The target was an ENTH domain-containing protein from Bacillaceae, possibly a single domain of the full protein. Its site spanned a partly hydrophobic helix face and neighboring strands joined by an acidic turn.

Target sequence: METASVLTNLERKIITIIQHHNKRGRSTSLRELKMRLSHEESKIQSTIEDLIKREWIKIHENEWTVVKKLF

Starting antibody Fv: VH: QVQLVQSGGEVKKPGASVKVSCKASGYTFDNQEFSWVRQAPGQGLEWMGWIVSELNMSKYAQKVQGRVSMTIDTHTSTANMELRSLRSDDTAVYYCAKSQNYPNPSGQRLYMHVWGQGTTVTVSS VL: DVVMTQSPLSLPVTLGQPASISCRSSQSLLYGDGNTYLSWFQQRPGQSPRRLIYKVSNRESGVPDRFSGSGSGTDFTLKISRVEAEDVGVYYCMQDYRLRYTFGGGTKVEIK

Backbone model:
Amino acid sequence: METASVLTNLERKIITIIQHHNKRGRSTSLRELKMRLSHEESKIQSTIEDLIKREWIKIHENEWTVVKKLF
Amino acid sequence: QVQLVQSGGEVKKPGASVKVSCKASGYTFDNQEFSWVRQAPGQGLEWMGWIVSELNMSKYAQKVQGRVSMTIDTHTSTANMELRSLRSDDTAVYYCAKSQNYPNPSGQRLYMHVWGQGTTVTVSS
Amino acid sequence: DVVMTQSPLSLPVTLGQPASISCRSSQSLLYGDGNTYLSWFQQRPGQSPRRLIYKVSNRESGVPDRFSGSGSGTDFTLKISRVEAEDVGVYYCMQDYRLRYTFGGGTKVEIK
Repeated sequence: METASVLTNLERKIITIIQHHNKRGRSTSLRELKMRLSHEESKIQSTIEDLIKREWIKIHENEWTVVKKLF
Repeated sequence: QVQLVQSGGEVKKPGASVKVSCKASGYTFDNQEFSWVRQAPGQGLEWMGWIVSELNMSKYAQKVQGRVSMTIDTHTSTANMELRSLRSDDTAVYYCAKSQNYPNPSGQRLYMHVWGQGTTVTVSS
Repeated sequence: DVVMTQSPLSLPVTLGQPASISCRSSQSLLYGDGNTYLSWFQQRPGQSPRRLIYKVSNRESGVPDRFSGSGSGTDFTLKISRVEAEDVGVYYCMQDYRLRYTFGGGTKVEIK
């Protein structure tokens, strides 16, 4: 399993947002991430897909969860 | 209440392709997620794959990897599954299933899992 | 892929009596996010499947409370507290623990 030291800045921001939502019982969507992050949608999308494949986050039935917490 | 209505049954020869459609009627959300499950005659359920339109991401069962393509048309809320290079052991009823997930007035999310009626695909020479 | 093994394969029951179905996975279904990803499905004769239970013990909306799920790690159980005629059918466990999901082989519940 990878450690947080290998994450890019964008990856850390994405995981941080999802983790805060998990703590508050809030939903996460690609639209929200697009609005909050200074990156084009396609870059955000590919980063999320990569994070799922690397098991940093799980998306299941529209529920986004952090697998390895940053804080 | 979401309903899933699938395309009609088909008879195909070995080597052909089949496309099964699955239309969601009723309320849909920004993110749409569909799974495909098949059931050979007298056999159990076999998961084939899932697709999530918001992420343009899909994952397929190992047994059908390379022969299957899944798509979602978000405008029409229609999922499609194409299975290529058909073999006789692809004879089955093909089901689509969708997770329905939406907030209620309390801010919590309601989870429901809905299945289509099934589409019979028969592969015979 | 995770192998799901159900027992028994066939379960004849008397109306009004309890029924218990076992499901075992080849690896723990406790994911790194703290959730355990095990679902139960019912397929009545001639019908599409429907989900009864998700994440081990959560009943789907509209599922009678005579259905309950339990277990952890690799061992899971679906219980029907008092079997009714409409409960006849085949029951499947499924793991959605990782990216590729798998079903158990099924347990046929029938009235004796």

All structures and changes in binding were computed, not measured. Numbering ran sequentially along each chain, with binder residues marked heavy or light and unmarked residues belonging to the target.

Initially, CDR-H2 lay against Ile48, Glu49 and Ile52 on the helix, CDR-H3 met Glu61 and Glu63 around the turn, and the light chain covered Lys58, His60 and Thr65. Each trial made replacements in the best design so far, called the template.

Trial 1 concerned heavy Leu55Arg in CDR-H2, which was predicted to bind the target far more loosely. The leucine had nestled against Ile48 and Trp64 while its backbone hydrogen-bonded to Gln45. With arginine, no reliable complex emerged. A long, charged side chain probably suited that hydrophobic patch poorly, and the template stayed unchanged.

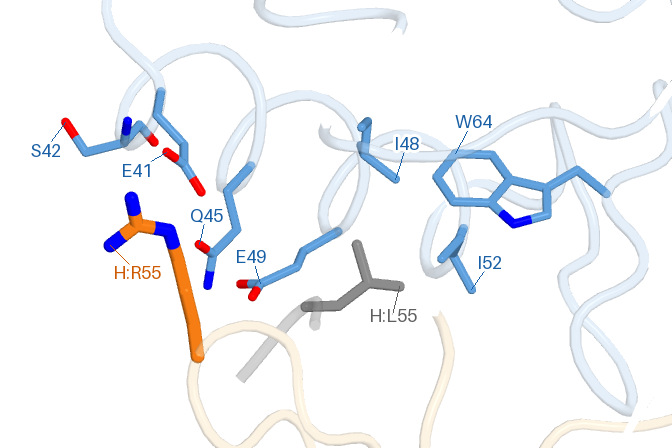
Heavy Leu55Arg near Gln45, Ile48 and Trp64, with the old side chain gray, the new one orange and target residues blue. Dashes in these pictures mark polar contacts in a single prediction; the description keeps to bonds found in a majority of the models.

In trial 2, heavy Asp30Ser and Ser99Val, applied together, yielded a much looser predicted binder. Heavy Asp30 in CDR-H1 had made no lasting contact, whereas heavy Ser99 in CDR-H3 had hydrogen-bonded to Glu61. Valine offered no hydroxyl to that acidic residue, a plausible cost, but the variant could not be placed with confidence and neither replacement was tested alone.

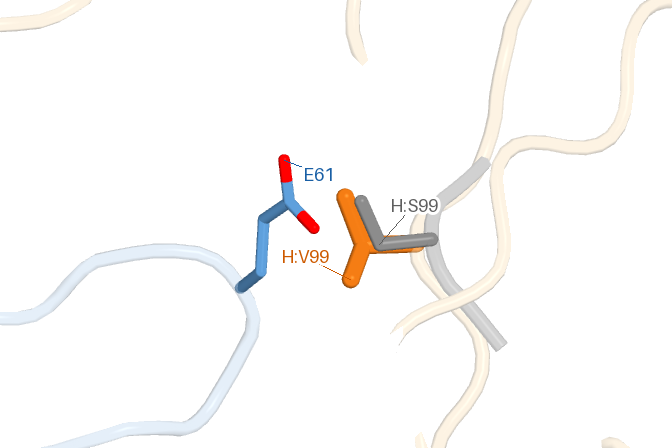
Heavy Ser99Val beside target Glu61.

The prediction for trial 3, light Asp33Tyr, Tyr37Trp and Leu99Arg, was severely impaired binding. In CDR-L1, light Asp33 had hydrogen-bonded to Thr65 and light Tyr37 had rested on Lys58 and His60, while light Leu99 in CDR-L3 had met Ile52. The new binding geometry was uncertain. Larger rings may have crowded the strands, or the charge may have been unwelcome beside Ile52.

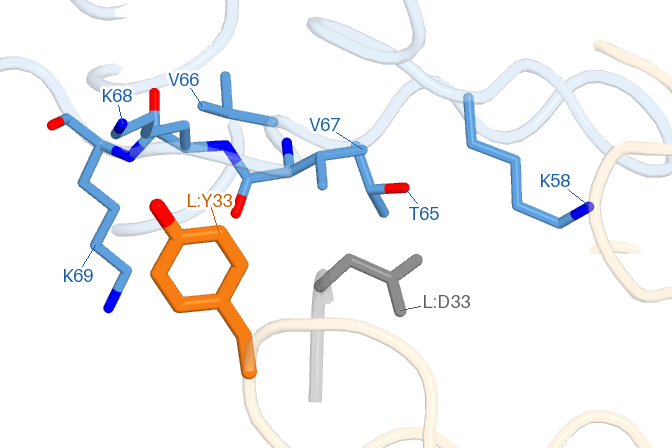
Light Asp33Tyr with target Lys58, Thr65 and Val67.

In the modelled complex of trial 4, the heavy Leu55Val variant bound far less favorably than the template. It found no dependable position on the target. Valine preserved hydrophobicity but was shorter and branched nearer the backbone, suggesting that the contact with Ile48 and Trp64 depended on leucine's reach and shape as well.

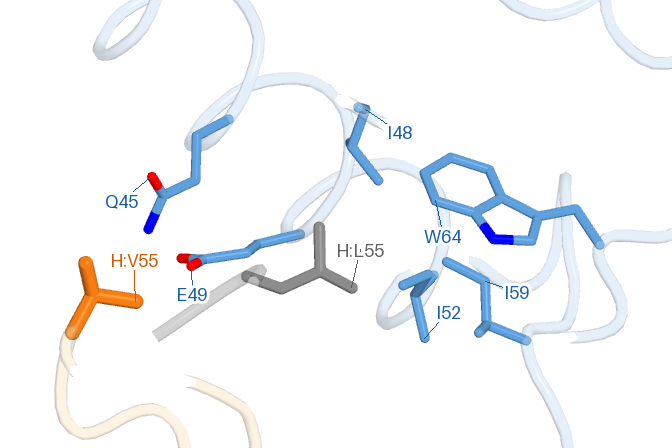
Heavy Leu55Val among target Ile48, Ile52 and Trp64.

Trial 5 examined heavy Tyr111Trp in CDR-H3: predicted binding worsened greatly. The tyrosine had hydrogen-bonded to Glu63. Tryptophan removed the hydroxyl and brought a broader ring, which may have fitted the acidic turn badly, although no trustworthy structure was available to confirm this. The starting design remained the template.

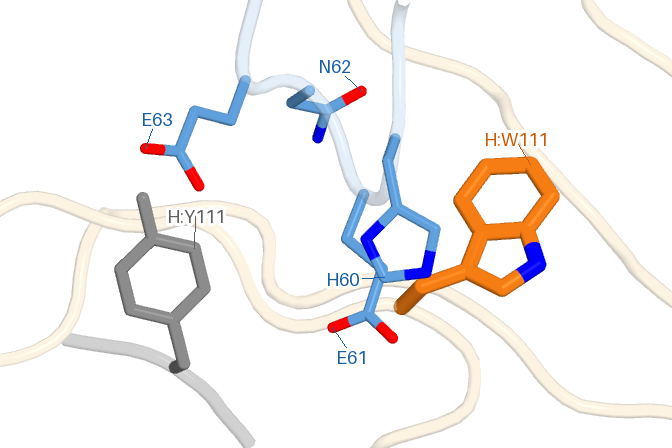
Heavy Tyr111Trp beside target Glu61, Asn62 and Glu63.

Trial 6 concerned light Asp96Ser and Arg98Gly in CDR-L3, and this variant was predicted to bind more tightly. Light Asp96 had hydrogen-bonded to His60 but held its negative charge close to Glu61. Serine kept that bond and the backbone bond to Lys58 without the like charge. Glycine gave up the salt bridge from light Arg98 to Glu55 and only grazed Lys58, while the backbones of heavy Asn31 and Ser99 gained hydrogen bonds to Asn62. Relief of repulsion plausibly outweighed the lost bridge, though the replacements were not separated. Both entered the template.

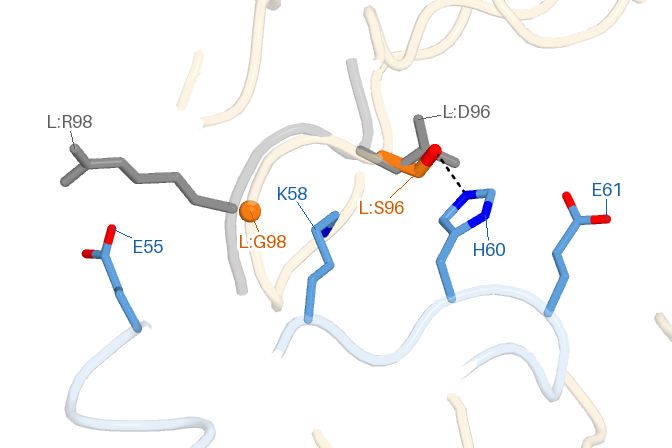
Light Asp96Ser and Arg98Gly with target Glu55, Lys58, His60 and Glu61.

In trial 7, heavy Val52Tyr, Leu55Phe and Pro103Tyr with light Tyr31Ala yielded a far weaker predicted binder. Heavy Val52 had leaned on Ile59, heavy Leu55 had covered Ile48 and Trp64, and heavy Pro103 had brushed Gly25. Aromatic rings may have overfilled these spaces, while alanine removed the light Tyr31 ring from Lys58 and Val67. No credible arrangement emerged, and no single cause could be assigned.

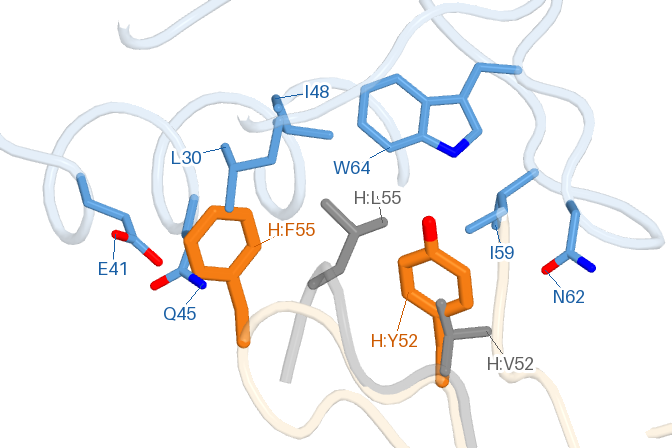
Heavy Leu55Phe and Val52Tyr near target Ile48, Ile59 and Trp64.

The computed result for trial 8, heavy Glu54Gly and Met57Arg in CDR-H2, was greatly impaired binding. Heavy Glu54 had lain against Ser29 and Leu30 and hydrogen-bonded to the Leu30 backbone, and heavy Met57 had stretched across Glu49 and Ile52. The variant's placement was unreliable. Glycine may have loosened the loop, and any attraction between arginine and Glu49 was apparently not enough to compensate.

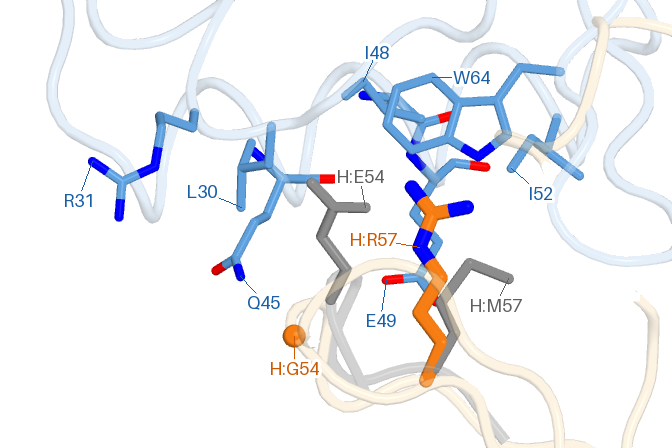
Heavy Met57Arg and Glu54Gly with target Leu30, Glu49 and Ile52.

As modelled in trial 9, the variant carrying heavy Leu55Val and light Asp33Met bound much less favorably than the template. Valine again shortened the side chain facing Ile48 and Trp64, and methionine was a poor substitute for the aspartate that had hydrogen-bonded to Thr65. No convincing complex formed. Given trial 4, the valine alone might have accounted for the loss.

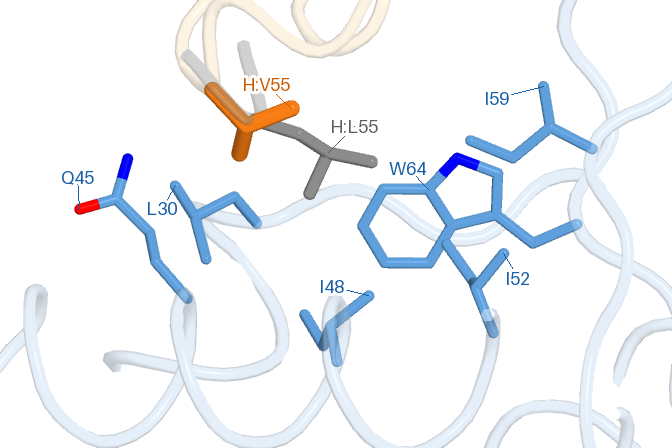
Heavy Leu55Val near target Leu30, Ile48 and Trp64.

Trial 10 examined heavy Glu33Tyr in CDR-H1: predicted binding improved. The glutamate had hydrogen-bonded to the backbone of Glu61 and Asn62, and tyrosine instead lay against both residues. Heavy Ser99 gained a hydrogen bond to Glu61, while heavy Asn31 and Asn101 lost theirs to the turn. A neutral ring probably suited this acidic surface better than a carboxylate, even at the expense of polar bonds. The replacement was carried forward.

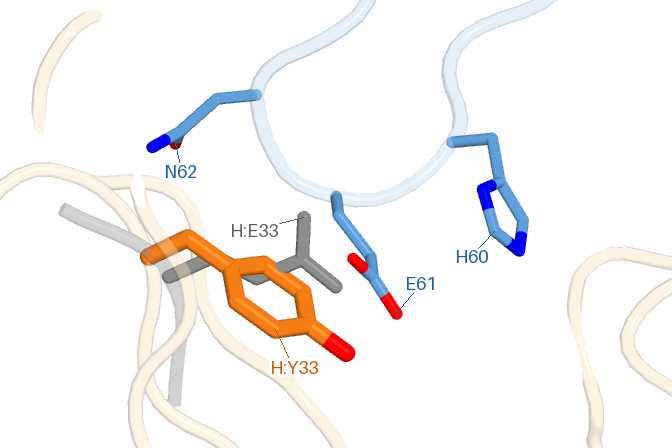
Heavy Glu33Tyr beside target His60, Glu61 and Asn62.

Trial 11 concerned light Ser96Arg, which was expected to bind far more loosely. The serine had sat against His60 and hydrogen-bonded to it, whereas the arginine variant had no well-defined docking. A positive charge near Glu61 might have seemed attractive, but the space beside His60 probably could not accommodate so long a side chain.

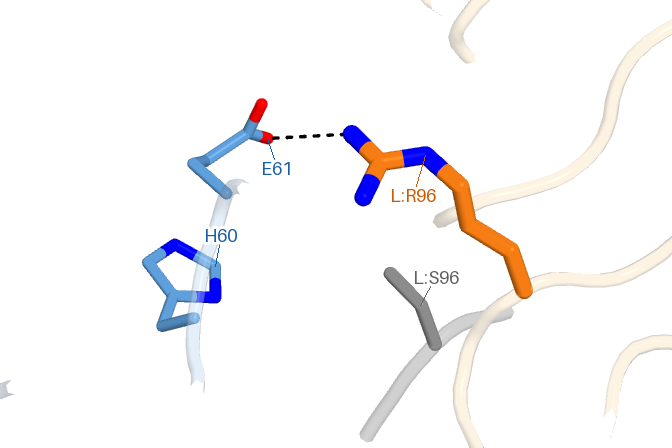
Light Ser96Arg with target His60 and Glu61.

In trial 12, light Asp33Glu, applied to the same template, gave a much looser predicted binder. Aspartate had hydrogen-bonded to Thr65 and touched Val67. Glutamate instead formed a salt bridge with Lys69, and the binder shifted. Light Tyr31 lost its contacts with Glu55 and Val67, and heavy Leu55 came away from Ile48. A single extra methylene thus appeared to trade the wider fit for a new ion pair.

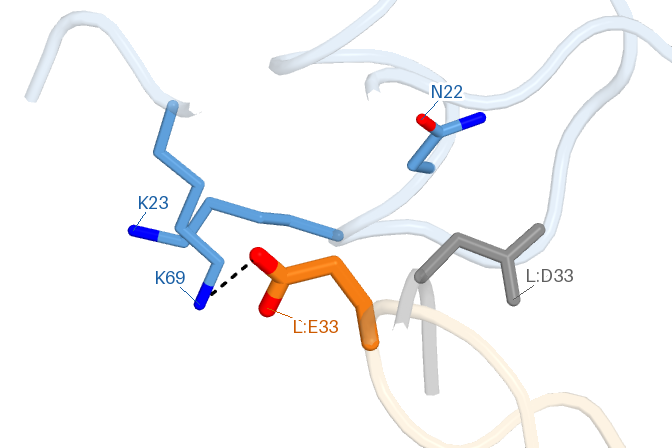
Light Asp33Glu with target Asn22, Lys23 and Lys69.

The prediction for trial 13, heavy Tyr33Leu and Leu55Ile with light Asp33Asn and Ser96Ile, was sharply impaired binding. Heavy Leu33 reached Glu61 but not Asn62, and light Asn33 scarcely met Thr65. Light Ile96 pressed on His60 and Glu61 without serine's hydrogen bond, and light Tyr31 lost its bond to Glu55. Heavy Ile55 still covered Ile48 and Trp64, and heavy Trp50 gained contact with Ile59, so the polar losses seemed the likelier cause.

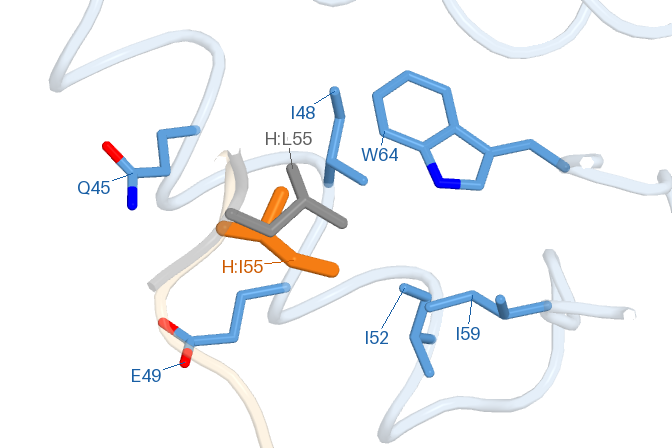
Heavy Leu55Ile among target Gln45, Ile48 and Trp64.

In the modelled complex of trial 14, the variant with heavy Phe29Glu, heavy Arg109Thr and light Gly98Gln bound more favorably than the template. Heavy Arg109 in CDR-H3 had lain against Arg26 and Ser27. Threonine hydrogen-bonded to the side chain and backbone of Ser27, and its own backbone paired with that of Gly25, perhaps helped by the removal of a positive charge beside Arg26. Heavy Glu29 bonded to Asn62 where phenylalanine had made no stable contact, while light Gln98 had no steady partner. Heavy Asp30 also gained a salt bridge to Arg31, and heavy Trp50 and Leu55 added packing against Ile59 and Glu49, respectively. The credit could not be divided, and all three replacements were kept.

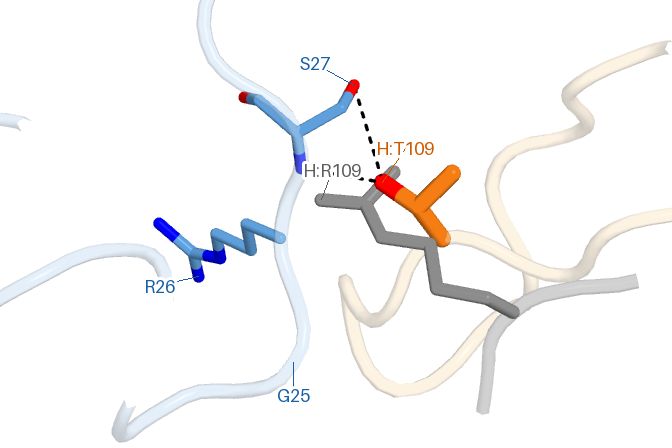
Heavy Arg109Thr beside target Gly25, Arg26 and Ser27.

Trial 15 examined heavy Asp30Glu, Gln100Val and His113Leu with light Tyr31Lys: predicted binding improved. Lysine retained the tyrosine's packing against Lys58 and Val67 and added a salt bridge to Glu55, apparently using both its hydrocarbon stem and its charged tip. Heavy Glu30 lost the bridge to Arg31, heavy position 100 remained without steady contact, and heavy position 113 still only skimmed Glu61. Elsewhere, heavy Tyr111 met Asn62 as heavy Glu29 and Tyr33 left it, and light Asp33 regained its bond to Thr65. The lysine offered the clearest explanation, though it was not isolated. This set joined the template.

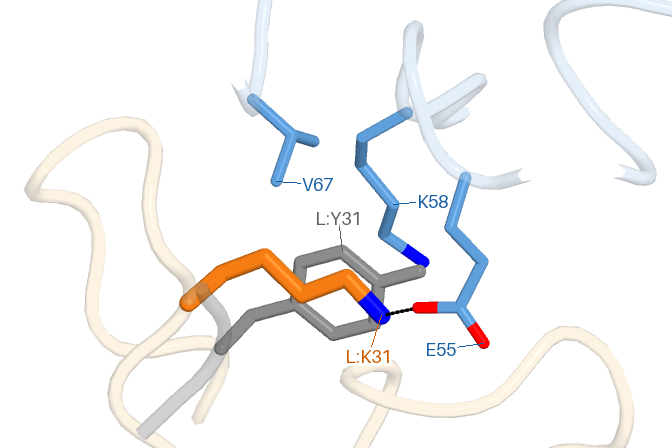
Light Tyr31Lys with target Glu55, Lys58 and Val67.

Trial 16 concerned heavy Asn56Ile, Tyr111Phe and Leu113Thr, a variant predicted to bind much more loosely. The heavy Asn56 backbone had hydrogen-bonded to Glu49, heavy Tyr111 had rested on Asn62, and heavy Leu113 had hardly reached Glu61. Isoleucine may have distorted CDR-H2, or the tyrosine hydroxyl may have mattered, but without a reliable new structure the contacts left the cause open.

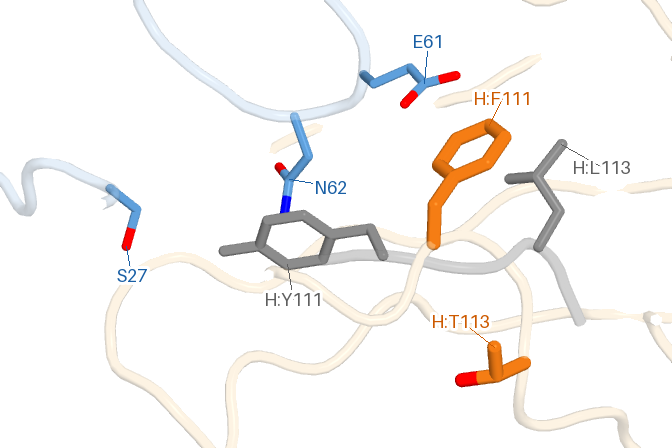
Heavy Tyr111Phe and Leu113Thr near target Ser27, Glu61 and Asn62.

In trial 17, heavy Trp50Met and Ser99Asn together yielded a far weaker predicted binder. Asparagine still engaged Glu61 and Asn62, but methionine lost the tryptophan's contact with Ile59. Heavy Val52 also left Ile59, heavy Glu54 lost its bond to the Leu30 backbone, and heavy Leu55 withdrew from Gln45. The pattern suggested that the large ring had braced CDR-H2. Neither replacement was kept.

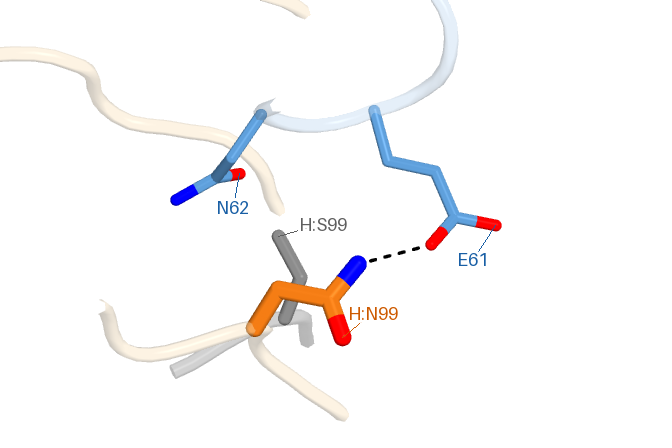
Heavy Ser99Asn beside target Glu61 and Asn62.

The best design was the template from trial 15, predicted to bind far better than the start. It carried heavy Phe29Glu, Asp30Glu, Glu33Tyr, Gln100Val, Arg109Thr and His113Leu, with light Tyr31Lys, Asp96Ser and Arg98Gln.

Final sequence: VH: QVQLVQSGGEVKKPGASVKVSCKASGYTEENQYFSWVRQAPGQGLEWMGWIVSELNMSKYAQKVQGRVSMTIDTHTSTANMELRSLRSDDTAVYYCAKSVNYPNPSGQTLYMLVWGQGTTVTVSS VL: DVVMTQSPLSLPVTLGQPASISCRSSQSLLKGDGNTYLSWFQQRPGQSPRRLIYKVSNRESGVPDRFSGSGSGTDFTLKISRVEAEDVGVYYCMQSYQLRYTFGGGTKVEIK

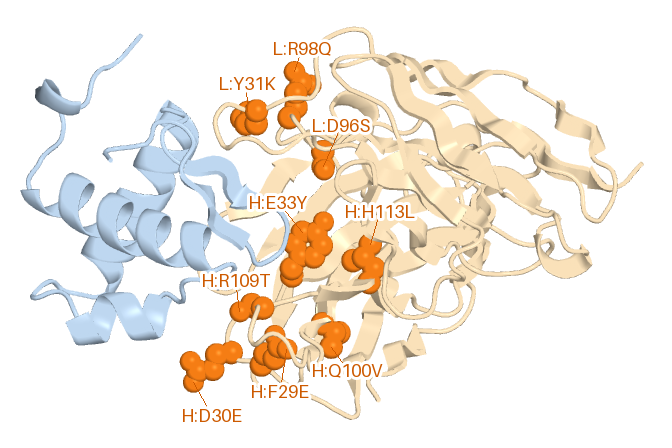
The whole final complex, with the target pale blue, the binder pale orange and side chains differing from the start as orange spheres.

Overall, the predictions favored a closely fitted CDR-H2: heavy Trp50 and Val52 on Ile59, heavy Leu55 on Ile48 and Trp64, heavy Met57 on Ile52, and heavy Glu54 at the Leu30 backbone. Around the acidic turn they favored neutral side chains bearing hydroxyls, namely tyrosines at heavy 33 and 111 and serines at heavy 99 and light 96. Light Arg51 and Lys55, never varied, supplied salt bridges to Glu61 and Glu63. Toward the edges, the preferred designs had a short aspartate at light 33 for Thr65 and, on evidence from combined replacements, threonine at heavy 109 for Ser27 and lysine at light 31 for Glu55.

The predictions argued against like charges beside Glu61 or Arg26, bulkier residues at light 96 or heavy 111, a longer acid at light 33, and every tested departure from leucine at heavy 55. An added salt bridge appeared worthwhile only when the surrounding fit survived.